A Nanobody Against a DUF4158 Domain: Side Chains on a Helical Surface

The target is a DUF4158 domain-containing protein from the bacterium Rheinheimera nanhaiensis, and the sequence shown may be only one domain of it. The binder is a nanobody, a single antibody domain that meets its target mainly through three loops, CDR1, CDR2 and CDR3. Residues are numbered sequentially along each chain, not by an antibody scheme.

Target sequence: MSAPQVLTLYKRTVSAPQLSTLETKQLSSLSRLTPGDFALLTRRLRFSAAHEHRQLALAVLTDENNRKQPKTPIGFVQ

Starting binder sequence: EVQLLESGGGLVQAGDSLRLSCAASGRVSSIFAMGWFRQAPGKEREFVAAILRLVRTTYYADSVKGRFTISRDNAKNTVYLQMNSLKPEDTAIYYCAATTLLIILGIKRAENYGYWGQGTQVTVSS

Backbone model:
């Protein structure tokens, strides 16, 4: 997904009309996210308090993006 | 307001282990991440480790990776630093730190942490 697509979907997912400069910069660096990652995030948010949604959303999306780095995944041989 | 209280420092020999603790109190639900920094005499504070409050994600400085483990107990609002295979180079004042900023980029930068403990001395003799 492009950075504008990520920012738009994040705002809708956490119900945040505006993002801080810091949030925008960090989310824009997550170049490997897919719509499925936001579906995962939405499931996680159902089990958390609303005031924790932005903390949890940033952390979860960063983890999902980083799992897609071009390194050998756990359990695979090069 | 967040307050941080460290414990567990001391004098040990190279190869020994120590466990540092940091208890948080006050507005603990506002904490995004907690971590440890250290400062040796004549040097700037350097990042050691950090852990996010709501997920299990951890970060380590390269110099401690594989030897140190950061963990948390959310019921006690306490973060631990298990330091194994200590070296004389690990000698420093260790500071607990917390941030309320929603920050991942720069998680290793001291200026992004707004709350600090008083520090605990760790001395590793050869």

The site poses a mixed chemical problem. It is built mostly from helices, and greasy target residues such as L22, L56, L58, A59 and V60 lie among polar or charged ones such as K25, Q26, R54, Q55 and D63. A binder has to cover the first group without stranding the second.

In the starting model, CDR3 does much of this work. Binder residues L102, I104 and L105 each make a backbone hydrogen bond to target Q26, while I103 packs against L22. CDR2 adds L52 and V55 against A59, L54 near Q55 and L56, R53 paired with E52, and T57 hydrogen-bonded to D63. CDR1 contributes F32, against Q55.

All structures and all changes in binding here are computed by a prediction model; nothing was measured in the lab. Each trial alters the best design so far, and its mutations are kept only if predicted binding improves.

1. Under V28I + L101K, predicted binding to the target is better. V28 is in CDR1 and L101 in CDR3, and neither has a steady contact with the target before or after the change. The differences appear elsewhere: F32 now also packs on L58 and V55 on V60, while L54 loses E52 and L102 loses E23. The contacts do not show how the two mutations bring this about, or which matters more. Both are carried forward, so the best design so far now has I28 and K101.

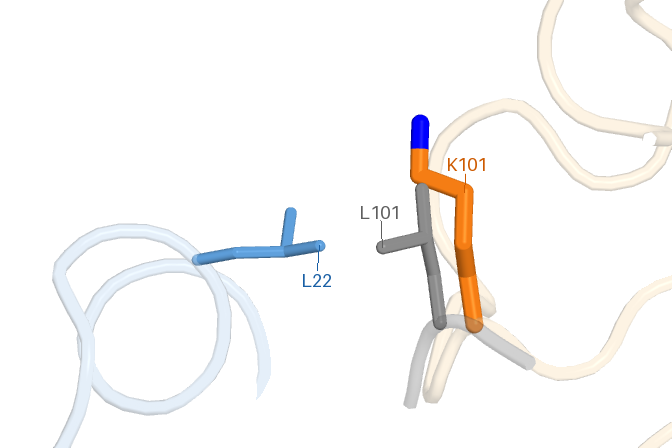
Close-up of L101K near target L22, with the old side chain in gray, the new one in orange and the target's residue in blue. Throughout, dashed lines are the polar contacts of just the one model drawn; only those that persist from model to model count as bonds in the text.

2. The binder with S29D + L52D is predicted to underperform the best design so far by a wide margin. S29, in CDR1, makes a backbone hydrogen bond to Q55; L52, in CDR2, packs on A59. With both aspartates in place, the model no longer positions either residue with confidence. A likely reason is that D52 puts a charge where a greasy side chain had met the small, apolar A59. Both mutations are dropped.

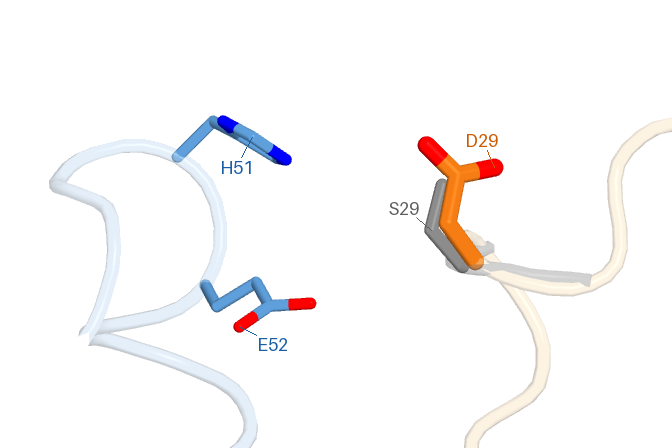
Close-up of S29D, laid onto the earlier design's pose, with target residues H51 and E52.

3. When S29Q + L102Y is introduced into the best design so far, predicted binding declines sharply. S29 again starts with its backbone bond to Q55. L102, in CDR3, has a backbone hydrogen bond to Q26 and packs its side chain on R54 and Q55. Neither replacement is placed reliably. Tyrosine is bulkier than leucine and carries a polar hydroxyl, so it may not fit the space L102 fills, though Q29 could share the blame. The best design so far is unchanged.

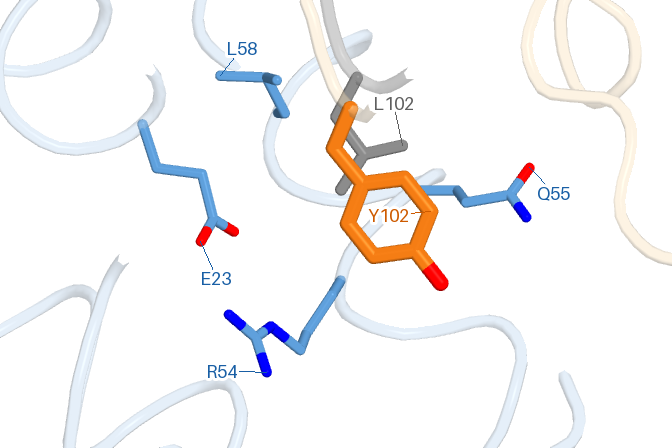
Close-up of L102Y with target residues E23, R54, Q55 and L58.

4. Under S29A + S30P, predicted binding to the target is worse. These neighbors in CDR1 both make backbone hydrogen bonds to Q55, and in the model both bonds survive the change. The listed contacts therefore do not explain the loss. The lesson is a general one: keeping a hydrogen bond on paper does not guarantee keeping the predicted affinity. The two serines stay.

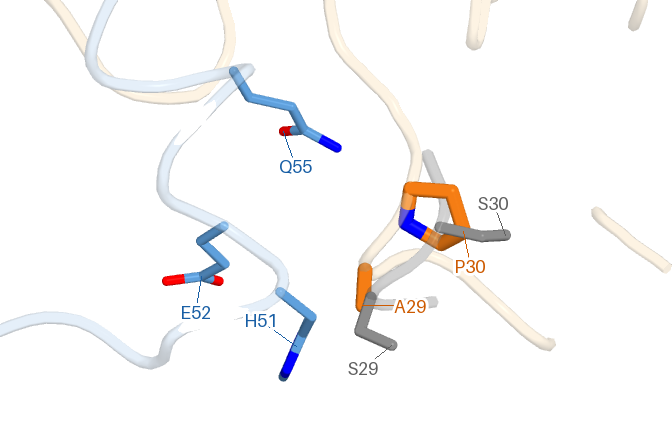
Close-up of S29A and S30P with target residues H51, E52 and Q55.

5. The binder with F32S + I104D is predicted to fall far short of the best design so far. F32, in CDR1, packs on Q55 and L58. I104, in CDR3, packs on L58 and T62 and makes a backbone hydrogen bond to Q26. Both new residues lack a trustworthy position in the model. The pair swaps two large apolar side chains for a small polar one and a charged one, which probably costs much of the greasy contact around L58. Neither mutation is kept.

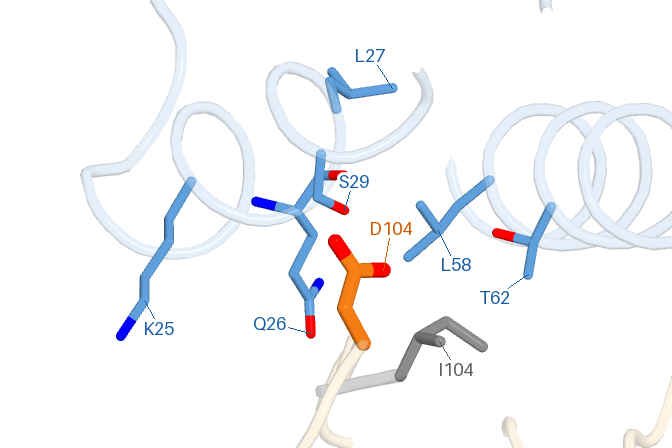
Close-up of I104D, laid onto the earlier design's pose, with target residues K25, Q26, L27, S29, L58 and T62.

6. When T57D + L105P is introduced into the best design so far, predicted binding drops heavily. T57, in CDR2, hydrogen-bonds to D63. L105, in CDR3, packs on K25 and Q26 and adds a backbone hydrogen bond to Q26. After the change, the model is unsure of both residues. D57 would set one negative charge facing another at D63, a plausible source of repulsion, but the trial cannot separate this from the effect of the rigid proline. The best design so far stands.

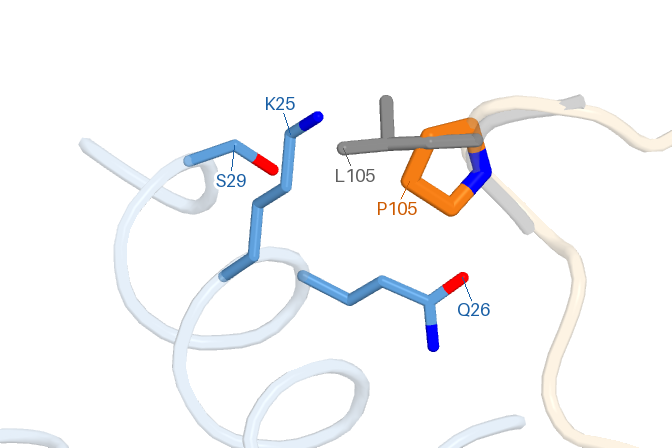
Close-up of L105P, laid onto the earlier design's pose, with target residues K25, Q26 and S29.

7. Under L54I + I104V, predicted binding to the target is far worse. These are gentle changes on paper, since every residue involved is apolar. L54, in CDR2, packs on Q55 and L56; I104 packs on L58 and T62 and bonds through its backbone to Q26. Neither I54 nor V104 is modelled with confidence. Greasiness alone is evidently not enough for this pair, and side-chain size and shape may matter too. L54 and I104 remain.

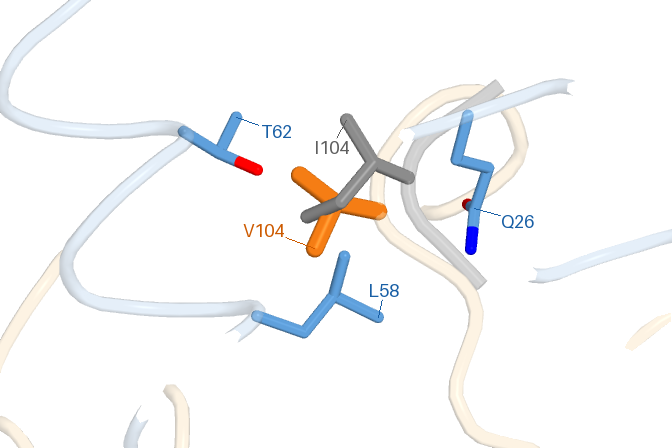
Close-up of I104V with target residues Q26, L58 and T62.

8. The binder with T57P + I103E is predicted to be much weaker than the best design so far. T57 gives up a side chain that hydrogen-bonds to D63, and I103, in CDR3, gives up one that packs on L22. The model has no dependable placement for either P57 or E103. Glutamate's charge is a poor match for the apolar L22, and proline has no hydroxyl to offer D63; either could contribute. Both mutations are set aside.

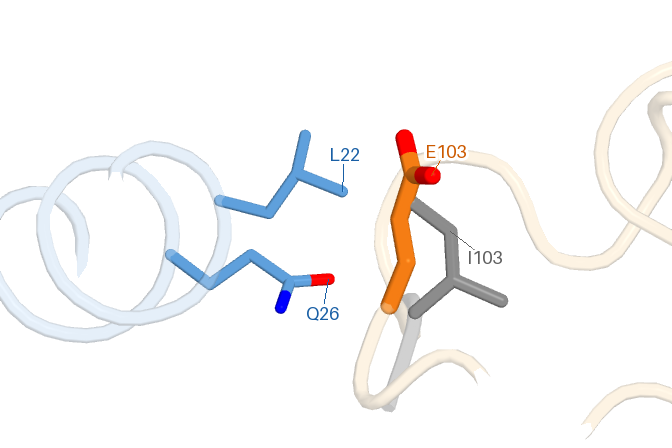
Close-up of I103E with target residues L22 and Q26.

9. When F32K + I103V is introduced into the best design so far, predicted binding declines. F32 starts against Q55 and L58, and I103 against L22. Neither K32 nor V103 settles into a clear position. Lysine replaces an aromatic ring with a flexible, charged chain, which seems ill suited to packing on L58. Valine is the milder change, merely smaller than isoleucine, but its own effect is not isolated. The best design so far is retained.

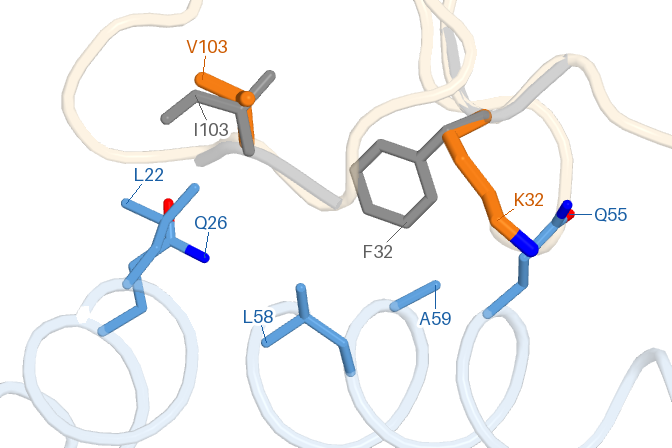
Close-up of F32K and I103V, laid onto the earlier design's pose, with target residues L22, Q26, Q55, L58 and A59.

10. Under I31T + L105N, predicted binding to the target is worse. I31, in CDR1, has only a marginal contact with Q55. L105 has more to lose, as it packs on K25 and Q26 and makes a backbone hydrogen bond to Q26. The model cannot fix either new residue with certainty. Asparagine is shorter and more polar than leucine, so it may cover K25 and Q26 less well. Neither mutation goes forward.

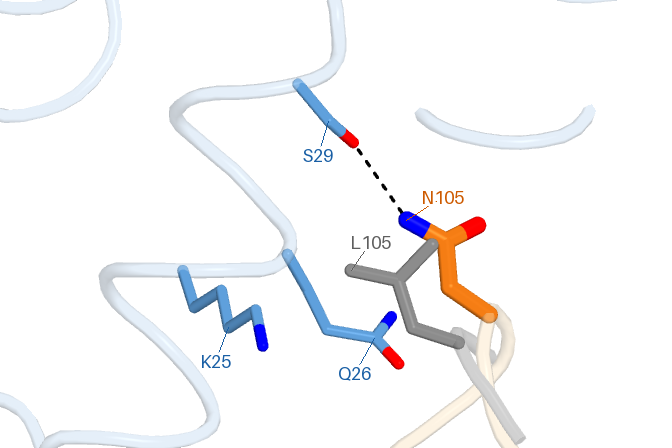
Close-up of L105N with target residues K25, Q26 and S29.

11. The binder with L102I + I103R is predicted to do far worse than the best design so far. These are adjacent CDR3 positions: L102 packs on R54 and Q55 and holds Q26 through its backbone, and I103 packs on L22. Confidence in both residues is lost. R103 brings a long, charged side chain to a spot where an apolar one had met L22, which is probably unfavorable. L102I is subtler, changing shape but not greasiness, and cannot be judged separately here. L102 and I103 stay.

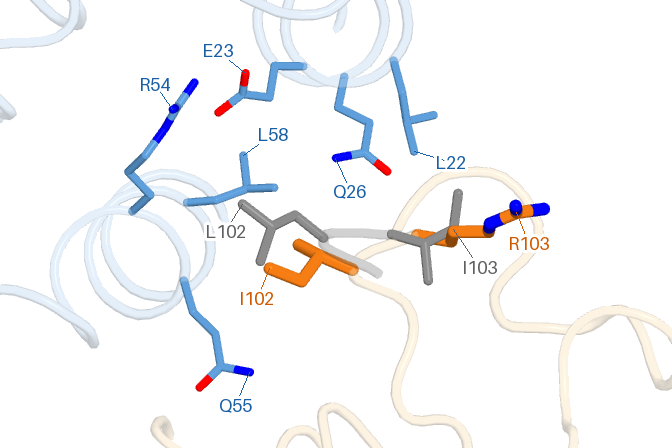
Close-up of L102I and I103R with target residues L22, E23, Q26, R54, Q55 and L58.

12. When S30T + I104L is introduced into the best design so far, predicted binding falls by a large amount. S30 makes a backbone hydrogen bond to Q55, and I104 combines its Q26 backbone bond with packing on L58 and T62. Both replacements are left without a firm position. Leucine and isoleucine are equally large but branch differently, so shape may be the issue at 104; the added bulk of T30 is another possibility. Nothing is carried over.

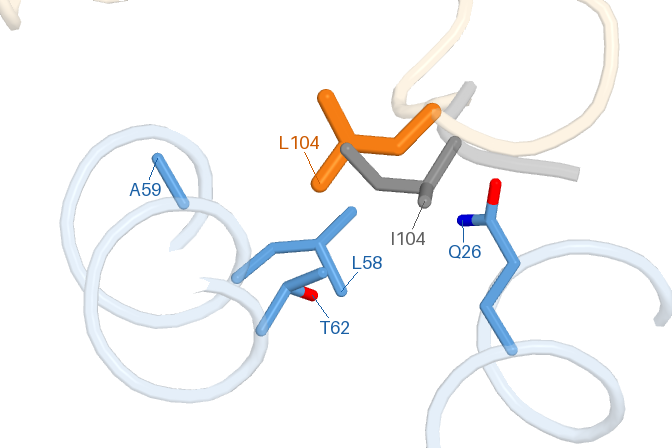
Close-up of I104L with target residues Q26, L58, A59 and T62.

13. Under L52T + I104L, predicted binding to the target is again far worse. I104L returns with a different partner. L52 normally packs on A59, and threonine is smaller and more polar, so it probably covers that surface less well. Neither T52 nor L104 is confidently placed. That I104L does badly in two different pairs adds to the suspicion against it, but does not isolate it. The best design so far keeps L52 and I104.

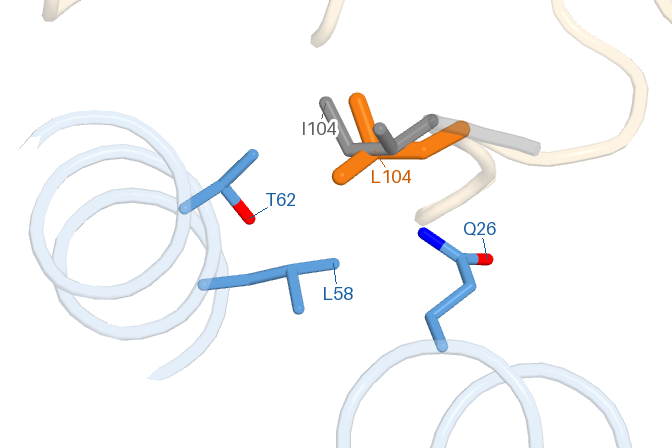
Close-up of I104L with target residues Q26, L58 and T62.

14. The binder with F32Y + L102Q is predicted to trail the best design so far by a large margin. F32 packs on Q55 and L58; L102 packs on R54 and Q55, with its backbone bonded to Q26. The model is confident of neither Y32 nor Q102. Tyrosine keeps the aromatic ring and adds a hydroxyl, while glutamine replaces a greasy side chain with a polar one. Added polarity is common to both and may be the cost. Both mutations are discarded.

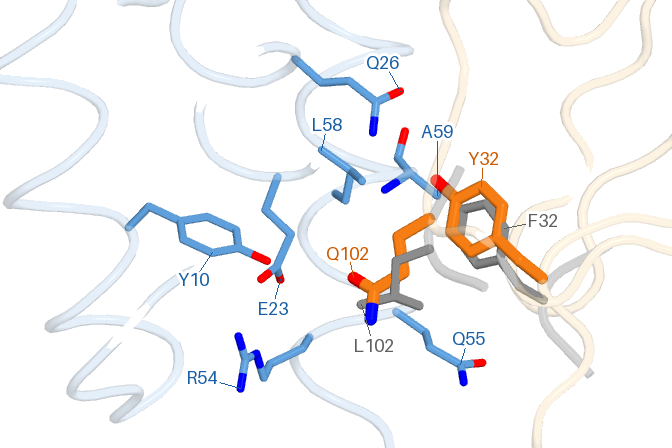
Close-up of F32Y and L102Q with target residues Y10, E23, Q26, R54, Q55, L58 and A59.

15. When F32L + L54Y is introduced into the best design so far, predicted binding worsens greatly. F32 meets Q55 and L58, and L54 meets Q55 and L56. After the change, the model commits to no position for either residue. L32 is still apolar but has lost the ring, and Y54 is a good deal larger than leucine, so a mismatch in size or shape is a reasonable inference. F32 and L54 are kept.

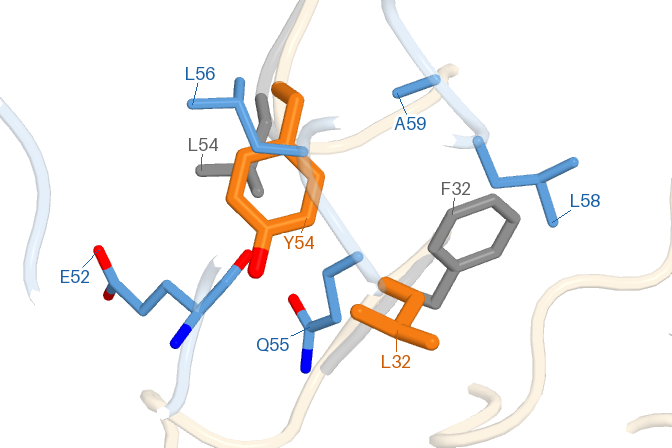
Close-up of F32L and L54Y, laid onto the earlier design's pose, with target residues E52, Q55, L56, L58 and A59.

16. Under S29D + T57A, predicted binding to the target is worse. This time the contacts can be read. D29 keeps the backbone hydrogen bond to Q55 and gains a hydrogen bond to H51. A57, by contrast, hardly contacts D63, where T57 had a hydrogen bond. Alanine has no hydroxyl, so losing that bond is the likelier cost, and the new bond to H51 does not make up for the pair's overall effect. Both positions revert.

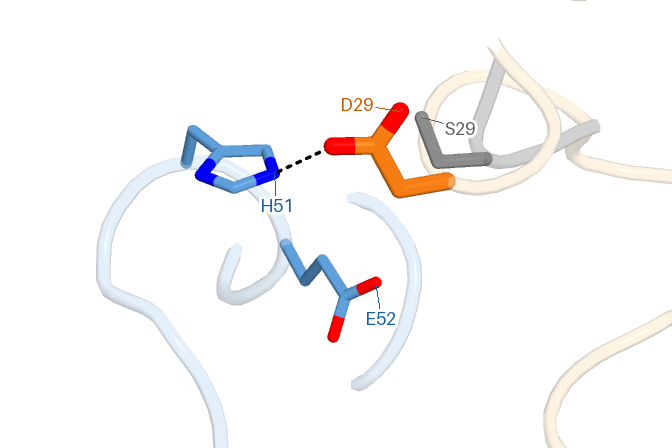
Close-up of S29D with target residues H51 and E52.

17. The binder with L52F + K101Q is predicted to outbind the best design so far by a wide margin. In CDR2, L52 packs on A59 alone, while F52 packs on both A59 and T62. In CDR3, residue 101 has no steady contact as either lysine or glutamine. I104 also gains contacts, now packing on Q26 and L30. The larger aromatic side chain probably helps by covering more of the helix surface, although the share due to K101Q is untested. Both mutations are carried forward, alongside I28.

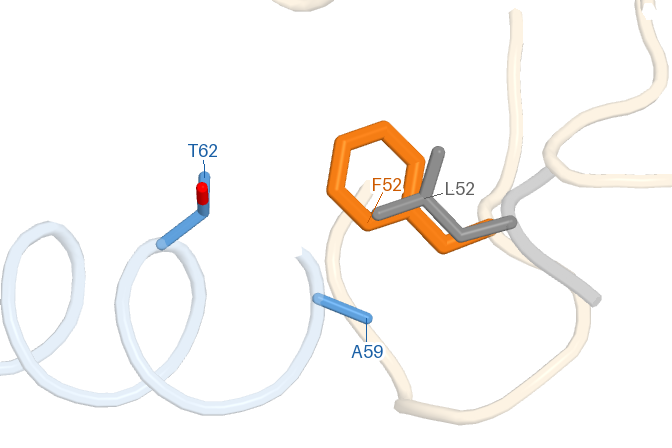
Close-up of L52F with target residues A59 and T62.

18. When T57V + L105E is introduced into the best design so far, predicted binding declines steeply. T57 now bonds to D63 through both backbone and side chain. V57 loses both bonds and only packs on T62 and D63. E105 keeps the backbone bond to Q26 and packing on K25, and gains a salt bridge with K25, but no longer packs on Q26. Valine cannot hydrogen-bond through its side chain, which may explain part of the loss. An attractive new salt bridge does not rescue the pair. T57 and L105 stay.

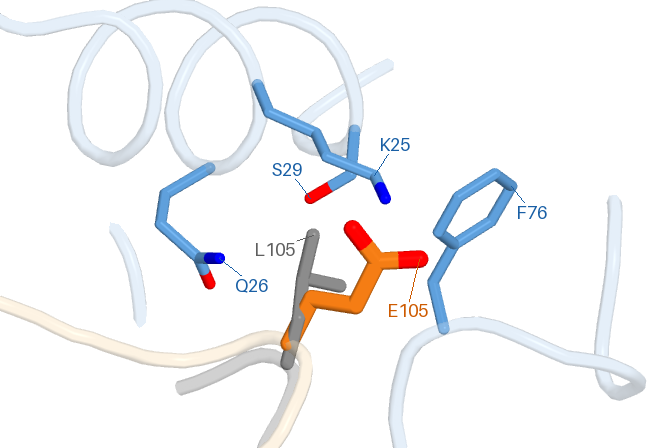
Close-up of L105E with target residues K25, Q26, S29 and F76.

19. Under S29E + I103P, predicted binding to the target is far worse. S29 holds Q55 through its backbone, and I103 packs on L22. The modelled positions of E29 and P103 are both uncertain. Proline is smaller than isoleucine and stiffens the chain, so it may serve L22 poorly, but the larger, charged E29 could also be responsible. The best design so far is unchanged.

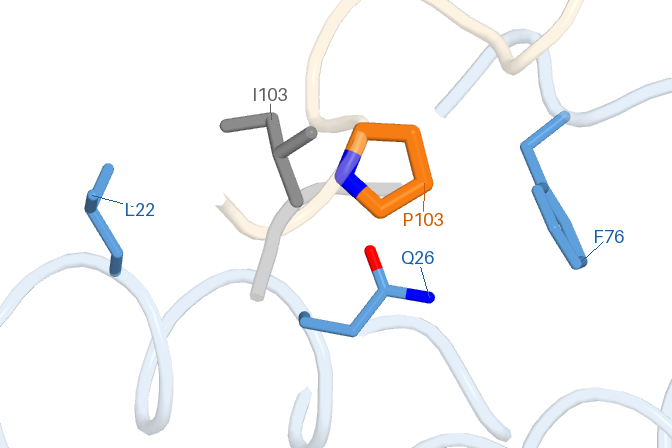
Close-up of I103P with target residues L22, Q26 and F76.

The overall best is therefore the design from trial 17. It differs from the start by V28I, L52F and L101Q, and its predicted binding is far better than the starting design's, with an interface modelled confidently.

Final binder sequence: EVQLLESGGGLVQAGDSLRLSCAASGRISSIFAMGWFRQAPGKEREFVAAIFRLVRTTYYADSVKGRFTISRDNAKNTVYLQMNSLKPEDTAIYYCAATTQLIILGIKRAENYGYWGQGTQVTVSS

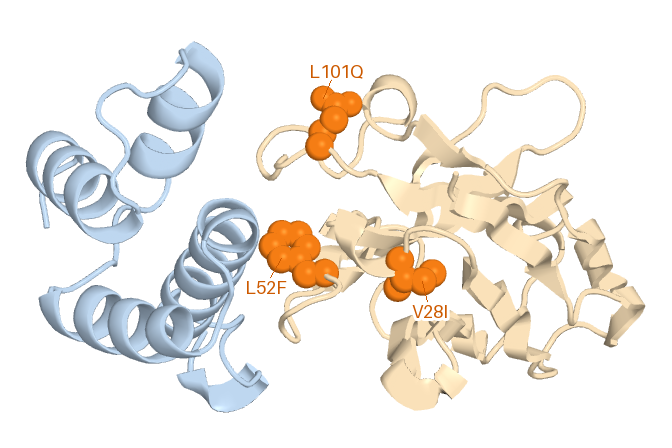
The whole final complex, with the target in pale blue, the binder in pale orange and the side chains that differ from the start as orange spheres.

What this target wants from a binder

The predictions favor a greasy CDR3 ridge laid along the target's Q26. L102, I103, I104 and L105 supply it, and three of them also bond to Q26 through their backbones. I104 looks especially demanding: aspartate, valine and leucine all appear in much weaker designs. At 103, facing L22, the isoleucine is favored over valine, proline and either charge. At 102 and 105, no substitute for leucine does well, even one that gains a salt bridge to K25.

CDR1 and CDR2 complete the surface. An aromatic side chain at 52 is favored against A59 and T62, while aspartate and threonine there accompany large losses. F32 suits Q55, L58 and A59, and even tyrosine or leucine comes with a steep decline. L54 is best left as leucine beside Q55 and L56. T57 is favored for its hydrogen bonds to D63; aspartate, proline, alanine and valine all come with losses. S29 is best kept too, although the contacts do not fully say why.

So the advice is to avoid charge against the apolar patches, an acid facing D63, and the assumption that any greasy residue can replace another. The doubt that remains is structural: every trial changes two positions at once, so these are patterns across pairs, not proven single effects. Positions 28 and 101 make no steady contact, and their contribution stays open. R53 and V55 also touch the target but were never varied, so their importance is untested.